Changes to a minibinder for the DUF4494 domain-containing protein from Prevotellaceae

The target is a DUF4494 domain-containing protein from Prevotellaceae, possibly a single domain of it.

Target sequence: MDGLKMRTGKYFEVSAKVTKTQEDGEEKRVKETVVVEAESFGDAEEKALTEYDGYDVDIVSVSIAPYKEVLFSKDGNDDKFYKAKVDFISLDEKTGKEQRTKVVYLVQASSLSRALAYIDKVMKEAMLDYVSLAATGTSVEAVFLKGEVIWL

Starting binder sequence: SKMKEIKKKRKNYTVYKYYRDGEKWPFAKIYTSKDYPEIGMLPFEVRKRIDENDEHLFETAGEFDTFEEAKELAEELA

Co-folded model of the target and the binder:
Amino acid sequence: MDGLKMRTGKYFEVSAKVTKTQEDGEEKRVKETVVVEAESFGDAEEKALTEYDGYDVDIVSVSIAPYKEVLFSKDGNDDKFYKAKVDFISLDEKTGKEQRTKVVYLVQASSLSRALAYIDKVMKEAMLDYVSLAATGTSVEAVFLKGEVIWL
Amino acid sequence: SKMKEIKKKRKNYTVYKYYRDGEKWPFAKIYTSKDYPEIGMLPFEVRKRIDENDEHLFETAGEFDTFEEAKELAEELA
Repeated sequence: MDGLKMRTGKYFEVSAKVTKTQEDGEEKRVKETVVVEAESFGDAEEKALTEYDGYDVDIVSVSIAPYKEVLFSKDGNDDKFYKAKVDFISLDEKTGKEQRTKVVYLVQASSLSRALAYIDKVMKEAMLDYVSLAATGTSVEAVFLKGEVIWL
Repeated sequence: SKMKEIKKKRKNYTVYKYYRDGEKWPFAKIYTSKDYPEIGMLPFEVRKRIDENDEHLFETAGEFDTFEEAKELAEELA
């Protein structure tokens, strides 16, 4: 079982300040980022507020995500999200020159190295020529999908 | 006009909330951001409430080039 699923969609990053109870029992105002599949800034804000129902929350920002695809993992240990930036390499048939296209992915994984391995596996299975440019951890807490949720 | 307006400016977008007299939740909102064209929409989006018992359940009612056009629709929804 591959345990990986790439989902193309329109994604927004929503930053919110929310009051949460910490492990020591004290309430603290924390800033969280969630990703929302949505059609507009308003749709994204409203969906995020719905998911935060029951919390004391203020939306700080809603921005268009830099990625069009999220790579999900069915492994329950994959509890974090990483941004992976790659260049796809192709040949301009008319000029003969190498052409590079930057793409950013959000990747569900347990570590940076596993996120990179997941990207490599997907690219190899698709037989795509690519180069990894950067990968970084994110503060993304969750991804909320439009319609039916396709989960592990 | 005959509806109350509350403007909230956020980091990268602005929302205008519209209330009927005595109501605690808005019946309509106008969202605007310079980034709306990146998602293929006009810069002013009107959203209308579709459930009076859900604070956050809205749908798009229209998109416009100007705030004035968007506000005219909000006034019609009142």

Every structure and every shift in binding described here was computed, not measured.

The first design carried E45R + R47K, two changes on the binder's fourth strand. It scored far below the starting design, which remained the best design so far. Binder Glu45 had hydrogen-bonded to target Ser40, while binder Arg47 had formed salt bridges with target Asp43 and Glu46 and lain against Gly42. The new pair gave no reliable predicted placement, so there were no new contacts to compare. Lysine keeps arginine's positive charge, so charge alone does not explain the drop, and the two changes cannot be separated.

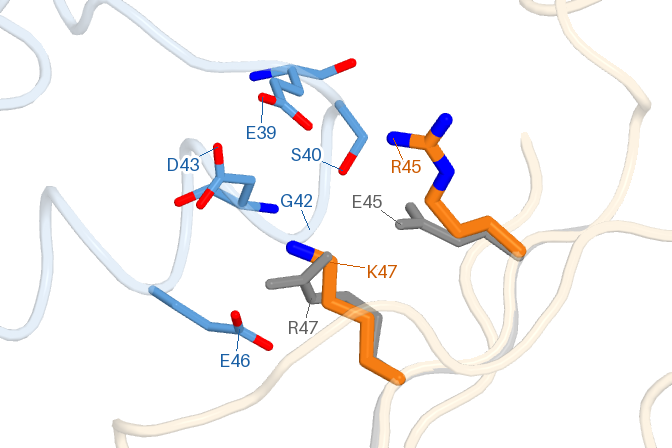
Close-up of E45R + R47K laid onto the earlier design's pose, with the old side chains in gray, the new ones in orange and target residues including Ser40, Asp43 and Glu46 in blue. Dashes in these pictures mark polar contacts in a single prediction; the text follows the consensus of the predictions, so the two can differ.

The next design combined Y36F, on the binder's first helix, with R47F. It too scored far below the best design so far, and was dropped. Tyr36 had rested against target Phe41, and Arg47 had held its two salt bridges. Again the model found no dependable pose. A likely contributor is that phenylalanine has no charge with which to answer target Asp43 and Glu46.

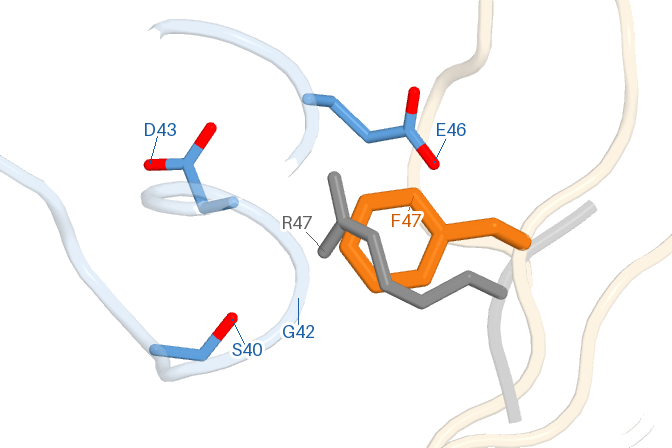
Close-up of R47F beside target residues Ser40, Gly42, Asp43 and Glu46.

D35H + E45D came next, one change on the first helix and one on the fourth strand. The score was about level with the best design so far, which stayed in place. His35 kept the contact with target Phe41 that Asp35 had made. Asp45 only grazed target Ser40, losing the hydrogen bond from Glu45, perhaps because aspartate's side chain is shorter. Nearby, binder Asn12 gained a hydrogen bond to target Ser63, while Tyr13 moved off Glu45 and Ser61 and onto Phe41.

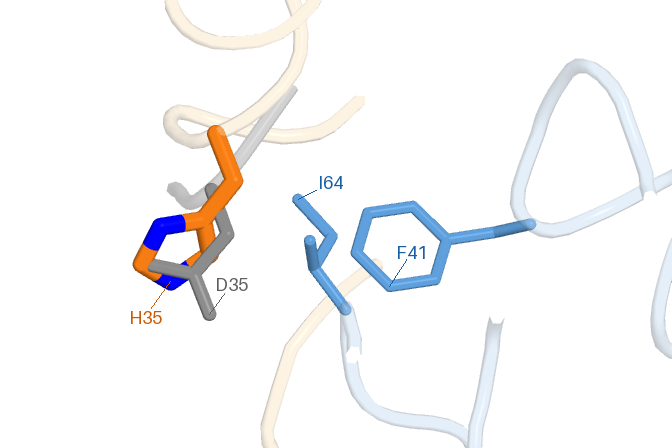
Close-up of D35H with target residues Phe41 and Ile64.

The following design paired R10L, in the loop near the binder's start, with R47Y. It scored far below the best design so far and was not kept. Arg10 had made a salt bridge with target Glu45, and its side chain had hydrogen-bonded to the backbone of Ile59; Leu10 made only glancing contact there. Tyr47 still reached Gly42 and formed hydrogen bonds to Ser40 and the backbone of Asp43, but no salt bridge. Both changes replaced a positive charge with a neutral side chain near acidic target residues, which probably hurt.

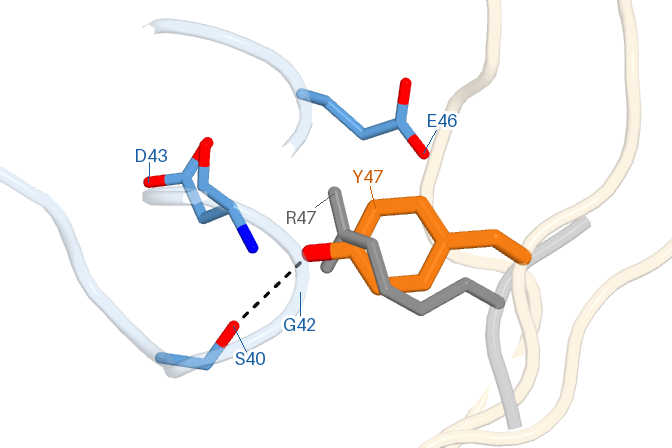
Close-up of R47Y with target residues Ser40, Gly42, Asp43 and Glu46.

Y13K + I39M then altered the same early loop and the first helix. This design scored far below the best design so far, so neither change was retained. Tyr13 had touched target Glu45, Ser61 and Val62 and hydrogen-bonded to Glu45. Ile39 had sat among Phe12, Ser40, Phe41 and Ile64. No trustworthy pose emerged for the new pair. Lysine lacks tyrosine's flat aromatic ring, which may have mattered, but the methionine could equally be to blame.

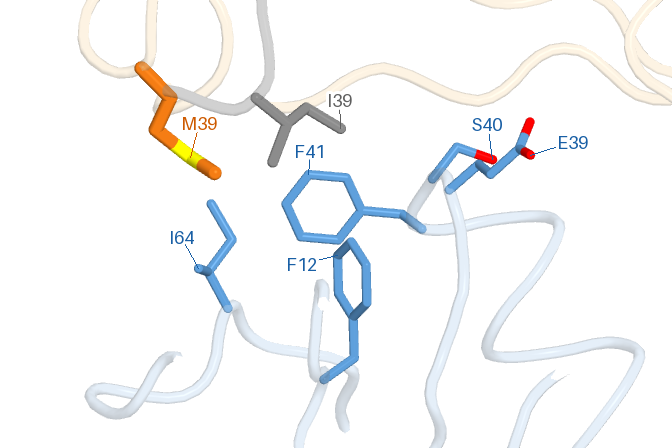
Close-up of I39M laid onto the earlier design's pose, near target residues Phe12, Ser40, Phe41 and Ile64.

Two first-helix changes, Y36H + E38K, made up the next design. It scored above the best design so far and replaced it, so His36 and Lys38 were carried forward. His36 still rested on target Phe41, and Lys38 still touched Ile64, just as their predecessors had. Elsewhere, Tyr13 and Tyr31 both came to lie against Phe41, while Tyr13 lost its packing on Glu45 and Ser61, and Lys11 came away from Ser61. These contacts do not clearly account for the gain, nor do they show which change produced it.

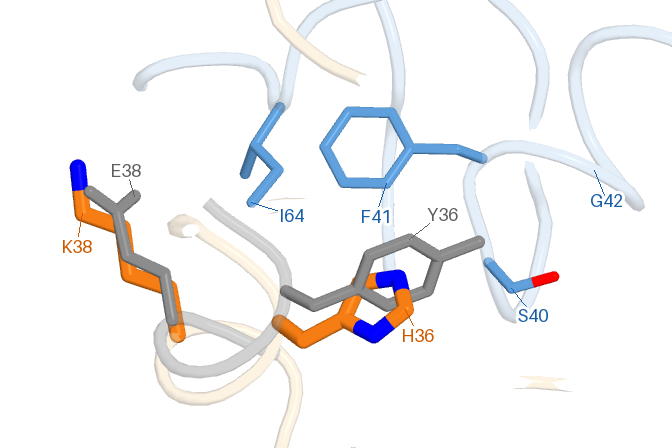
Close-up of Y36H + E38K with target residues Ser40, Phe41, Gly42 and Ile64.

R10K + K11E, neighbors in the early loop, were then added. The design scored above the best design so far, and both changes were kept. Lys10 preserved the side-chain hydrogen bond to the backbone of target Ile59, but its salt bridge went to Asp58 instead of Glu45. Position 11, which had made no steady contact, now lay against Val60 and shared a backbone-to-backbone hydrogen bond with it. Asn12 also gained contacts with Ser61 and Ser63. The extra contacts along this strand may explain the improvement, though the two changes were not tested apart.

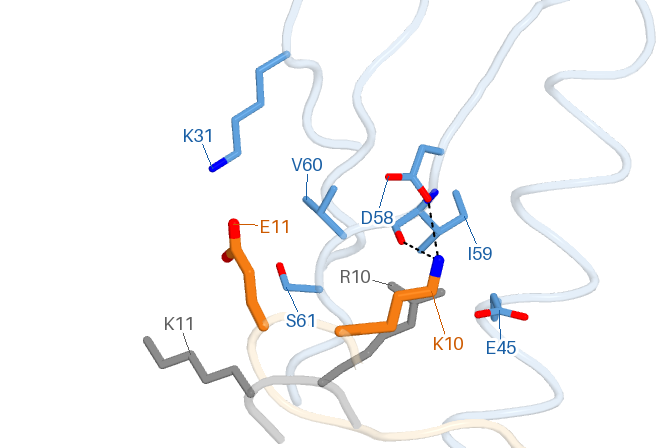
Close-up of R10K + K11E with target residues including Asp58, Ile59, Val60 and Ser61.

K10Y + R47F followed. This design scored far below the best design so far and was set aside. Tyr10 touched target Val60 but had neither the salt bridge with Asp58 nor the hydrogen bond to Ile59. Glu11 also lost its contacts with Val60. Phe47 stayed against Gly42 and Asp43, without salt bridges. Losing two positive charges facing acidic residues is a plausible reason for the fall.

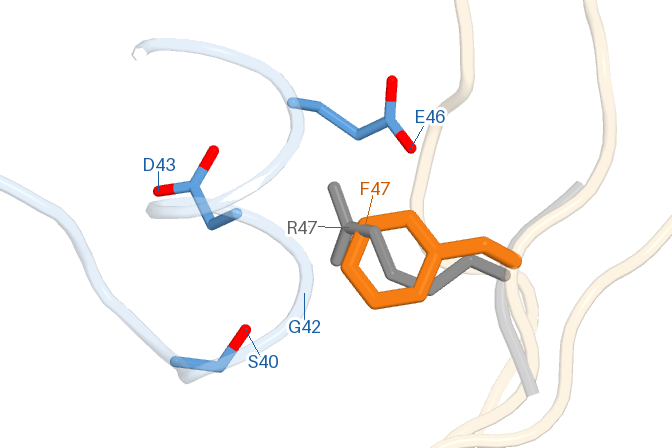
Close-up of R47F with target residues Ser40, Gly42, Asp43 and Glu46.

The next design tried K10M + H36F. It scored below the best design so far, which was left unchanged. Met10 merely brushed target Glu45, Ile59 and Val60, whereas Phe36 kept the contact with Phe41. Lys38 came away from Ile64, and Ile39 from Phe12. Methionine is long but uncharged, so it could not replace lysine's salt bridge, which may be part of the cause.

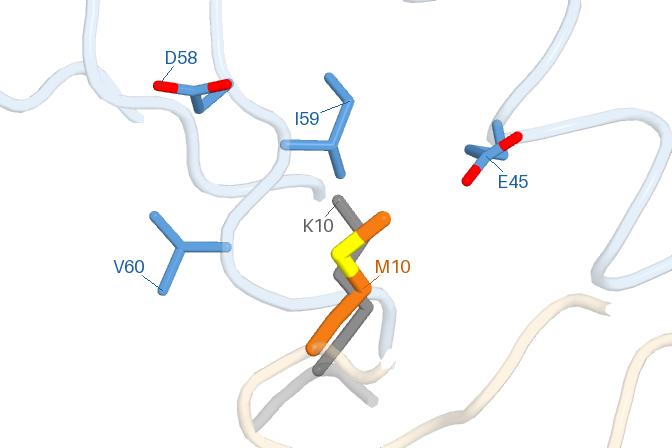
Close-up of K10M with target residues Glu45, Asp58, Ile59 and Val60.

E11K + H56F restored the starting residue at position 11 and changed a loop residue late in the binder. The design scored below the best design so far and was not adopted. Lys11 lay against target Ser61 and no longer shared the backbone hydrogen bond with Val60. Phe56 still touched Leu49, as His56 had. The lost hydrogen bond fits the lower score, but Phe56 may have contributed as well.

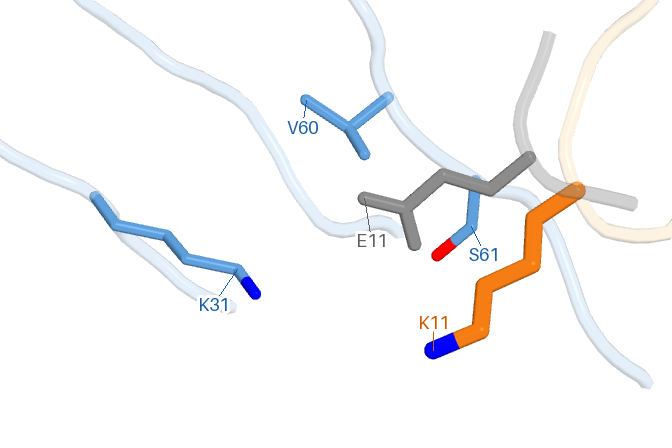
Close-up of E11K with target residues Lys31, Val60 and Ser61.

Next came I39V on the first helix, together with F58Y on the fifth strand. Its score was about the same as that of the best design so far, which stayed as it was. Val39 kept target Phe41 and Ile64 but lost Phe12, while Tyr58 kept Phe58's contact with Glu46. Valine is slightly smaller than isoleucine yet still greasy, which may be why so little changed.

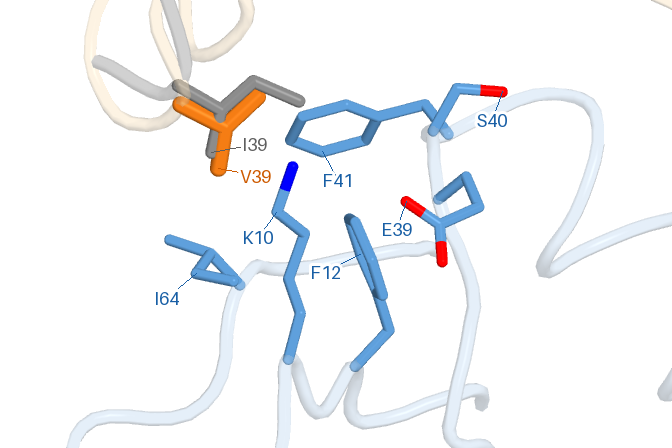
Close-up of I39V with target residues including Phe12, Phe41 and Ile64.

Y13T + Y31F altered two tyrosines, one in the early loop and one on the third strand. This design scored below the best design so far and went no further. Thr13 touched only target Phe41, giving up Glu45, Ser61 and Val62. Phe31 stayed against Gly42 and Glu45 but lost the hydrogen bond to Glu45, as expected without tyrosine's hydroxyl. Either loss could have lowered the score.

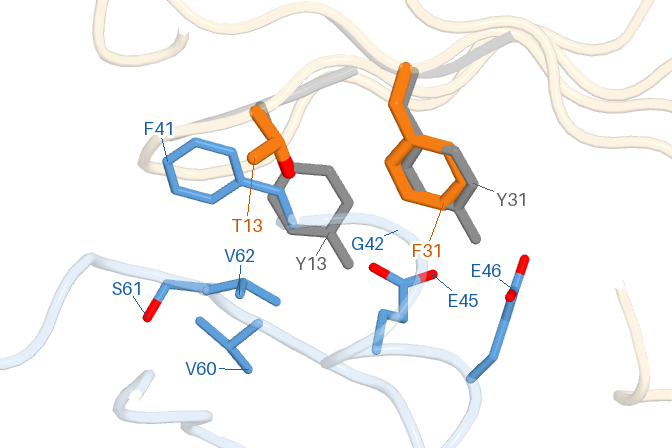
Close-up of Y13T + Y31F with target residues including Phe41, Glu45, Ser61 and Val62.

The next design carried E11G + D35S. It scored below the best design so far, and both changes were dropped. Gly11 had no steady contact with the target, so both the packing on Val60 and the backbone hydrogen bond were gone. Asn12 lost Ser61 and Ser63 too. Ser35 still touched Phe41. Glycine's lack of a side chain may have loosened this loop's hold.

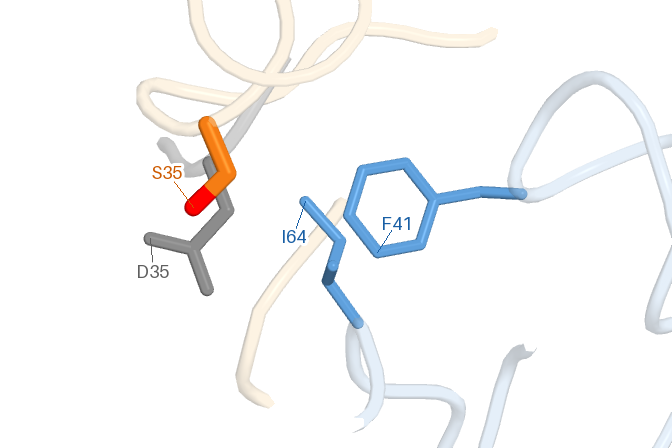
Close-up of D35S with target residues Phe41 and Ile64.

Y13R + H56I changed two loop positions. The design scored far below the best design so far, which therefore stood. Tyr13's hydrogen bond and packing, and His56's contact with target Leu49, had no successors to compare, because no reliable pose was predicted. Arginine brings a positive charge near Glu45 but no aromatic ring, and that absence may have counted against it.

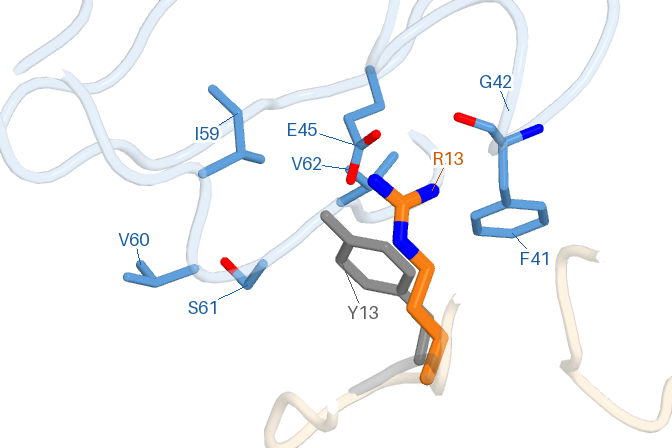
Close-up of Y13R laid onto the earlier design's pose, near target residues including Glu45, Ser61 and Val62.

D35Q was then tried alongside E45D. The score came out about level with the best design so far, which was retained. Gln35 kept target Phe41, added contact with Ser63 and hydrogen-bonded through its side chain to the backbone of Ile64. Against that, Asp45 only skimmed Ser40, and Arg47 lost its packing on Gly42 and Glu46. The gains and losses may have offset each other.

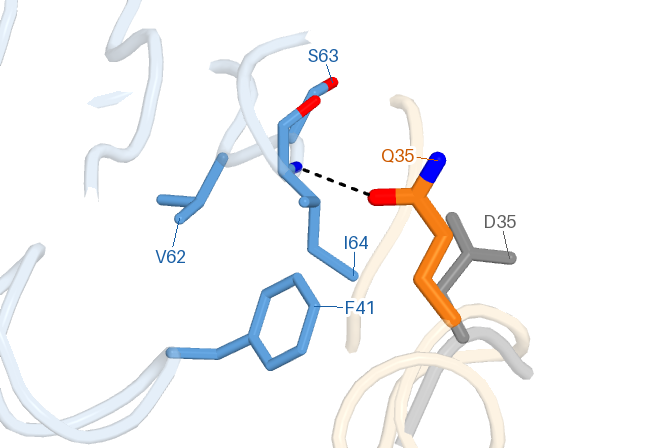
Close-up of D35Q with target residues Phe41, Val62, Ser63 and Ile64.

D35T + R47G followed, on the first helix and fourth strand. This design scored far below the best design so far and was rejected. Thr35 barely met target Phe41, and Gly47 made no steady contact at all. With no side chain, glycine could not supply the salt bridges to Asp43 and Glu46, a probable cause of at least part of the drop.

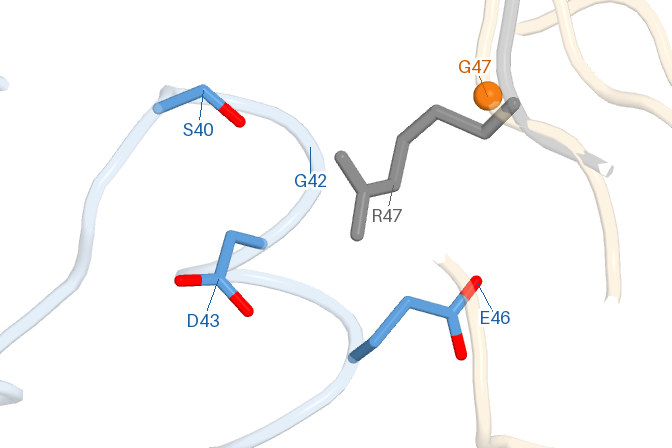
Close-up of R47G with target residues Ser40, Gly42, Asp43 and Glu46.

The next design joined N12I, in the early loop, to Y31K, on the third strand. It scored far below the best design so far and was discarded. Asn12's side chain had hydrogen-bonded to the backbone of target Val62 and to Ser63, and Tyr31 had hydrogen-bonded to Glu45. No dependable pose was found for the replacements. Isoleucine's side chain cannot form hydrogen bonds, which may have contributed.

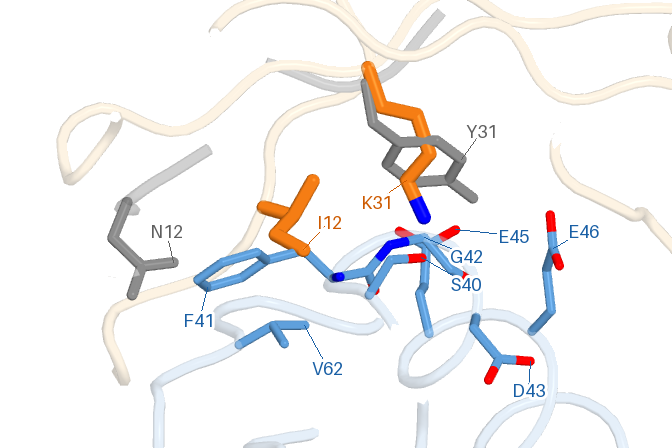
Close-up of N12I + Y31K laid onto the earlier design's pose, near target residues including Gly42, Glu45 and Val62.

The last design tested H36M + R47Y. It scored far below the best design so far, which kept its place. Met36 still lay against target Phe41. Tyr47 touched Gly42, Asp43 and Glu46 and hydrogen-bonded to Ser40 and the backbone of Asp43, yet it formed no salt bridge. Contact alone evidently did not make up for the change, and the missing positive charge is a reasonable suspect.

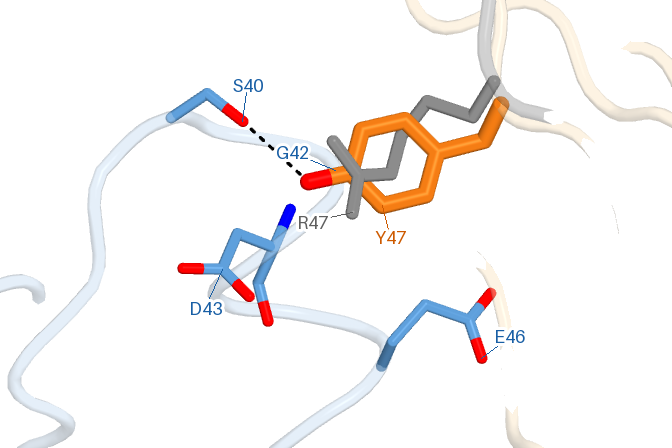
Close-up of R47Y with target residues Ser40, Gly42, Asp43 and Glu46.

The overall best was therefore the design carrying Y36H + E38K + R10K + K11E, which scored above the starting design.

Final binder sequence: SKMKEIKKKKENYTVYKYYRDGEKWPFAKIYTSKDHPKIGMLPFEVRKRIDENDEHLFETAGEFDTFEEAKELAEELA

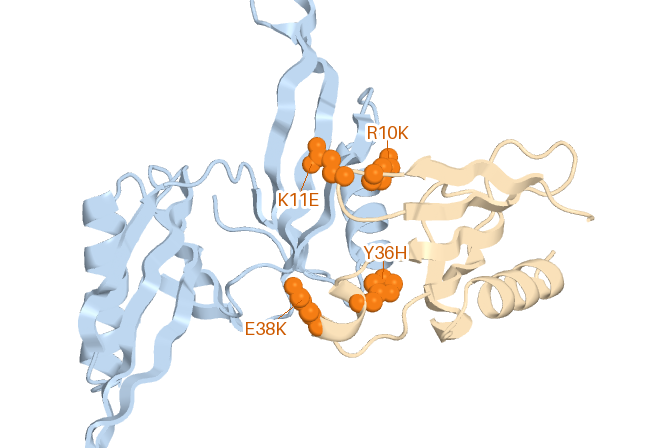
The whole final complex, with the target in pale blue, the binder in pale orange and the side chains that differ from the start shown as orange spheres.

The predictions favor a binder that meets this target's acidic residues with positive charge. Position 47 gave the most consistent signal: replacing arginine with lysine, phenylalanine, tyrosine or glycine always came with a far lower score, though another change was present each time. Keep arginine there, facing Asp43 and Glu46. Position 10 favors lysine, or the arginine it replaced, near Asp58, Glu45 and Ile59; leucine, tyrosine and methionine all accompanied lower scores.

Along target residues 59 to 63, the predictions favor glutamate at position 11, asparagine at 12 and tyrosine at 13. Tyrosine also looks best at 31, beside Gly42 and Glu45. Substitutes at these positions did worse, but always in pairs, so their separate costs are unknown.

Around Phe41 and Ile64, position 39 wants a greasy side chain: valine was tolerated, while methionine failed alongside Y13K. Histidine at 36 and lysine at 38 came with a gain, although contacts do not explain it. Position 35 accepted histidine or glutamine at little cost, and aspartate at 45 was similarly tolerated. The main things to avoid are uncharged side chains at 10 and 47, and giving up the tyrosines at 13 and 31.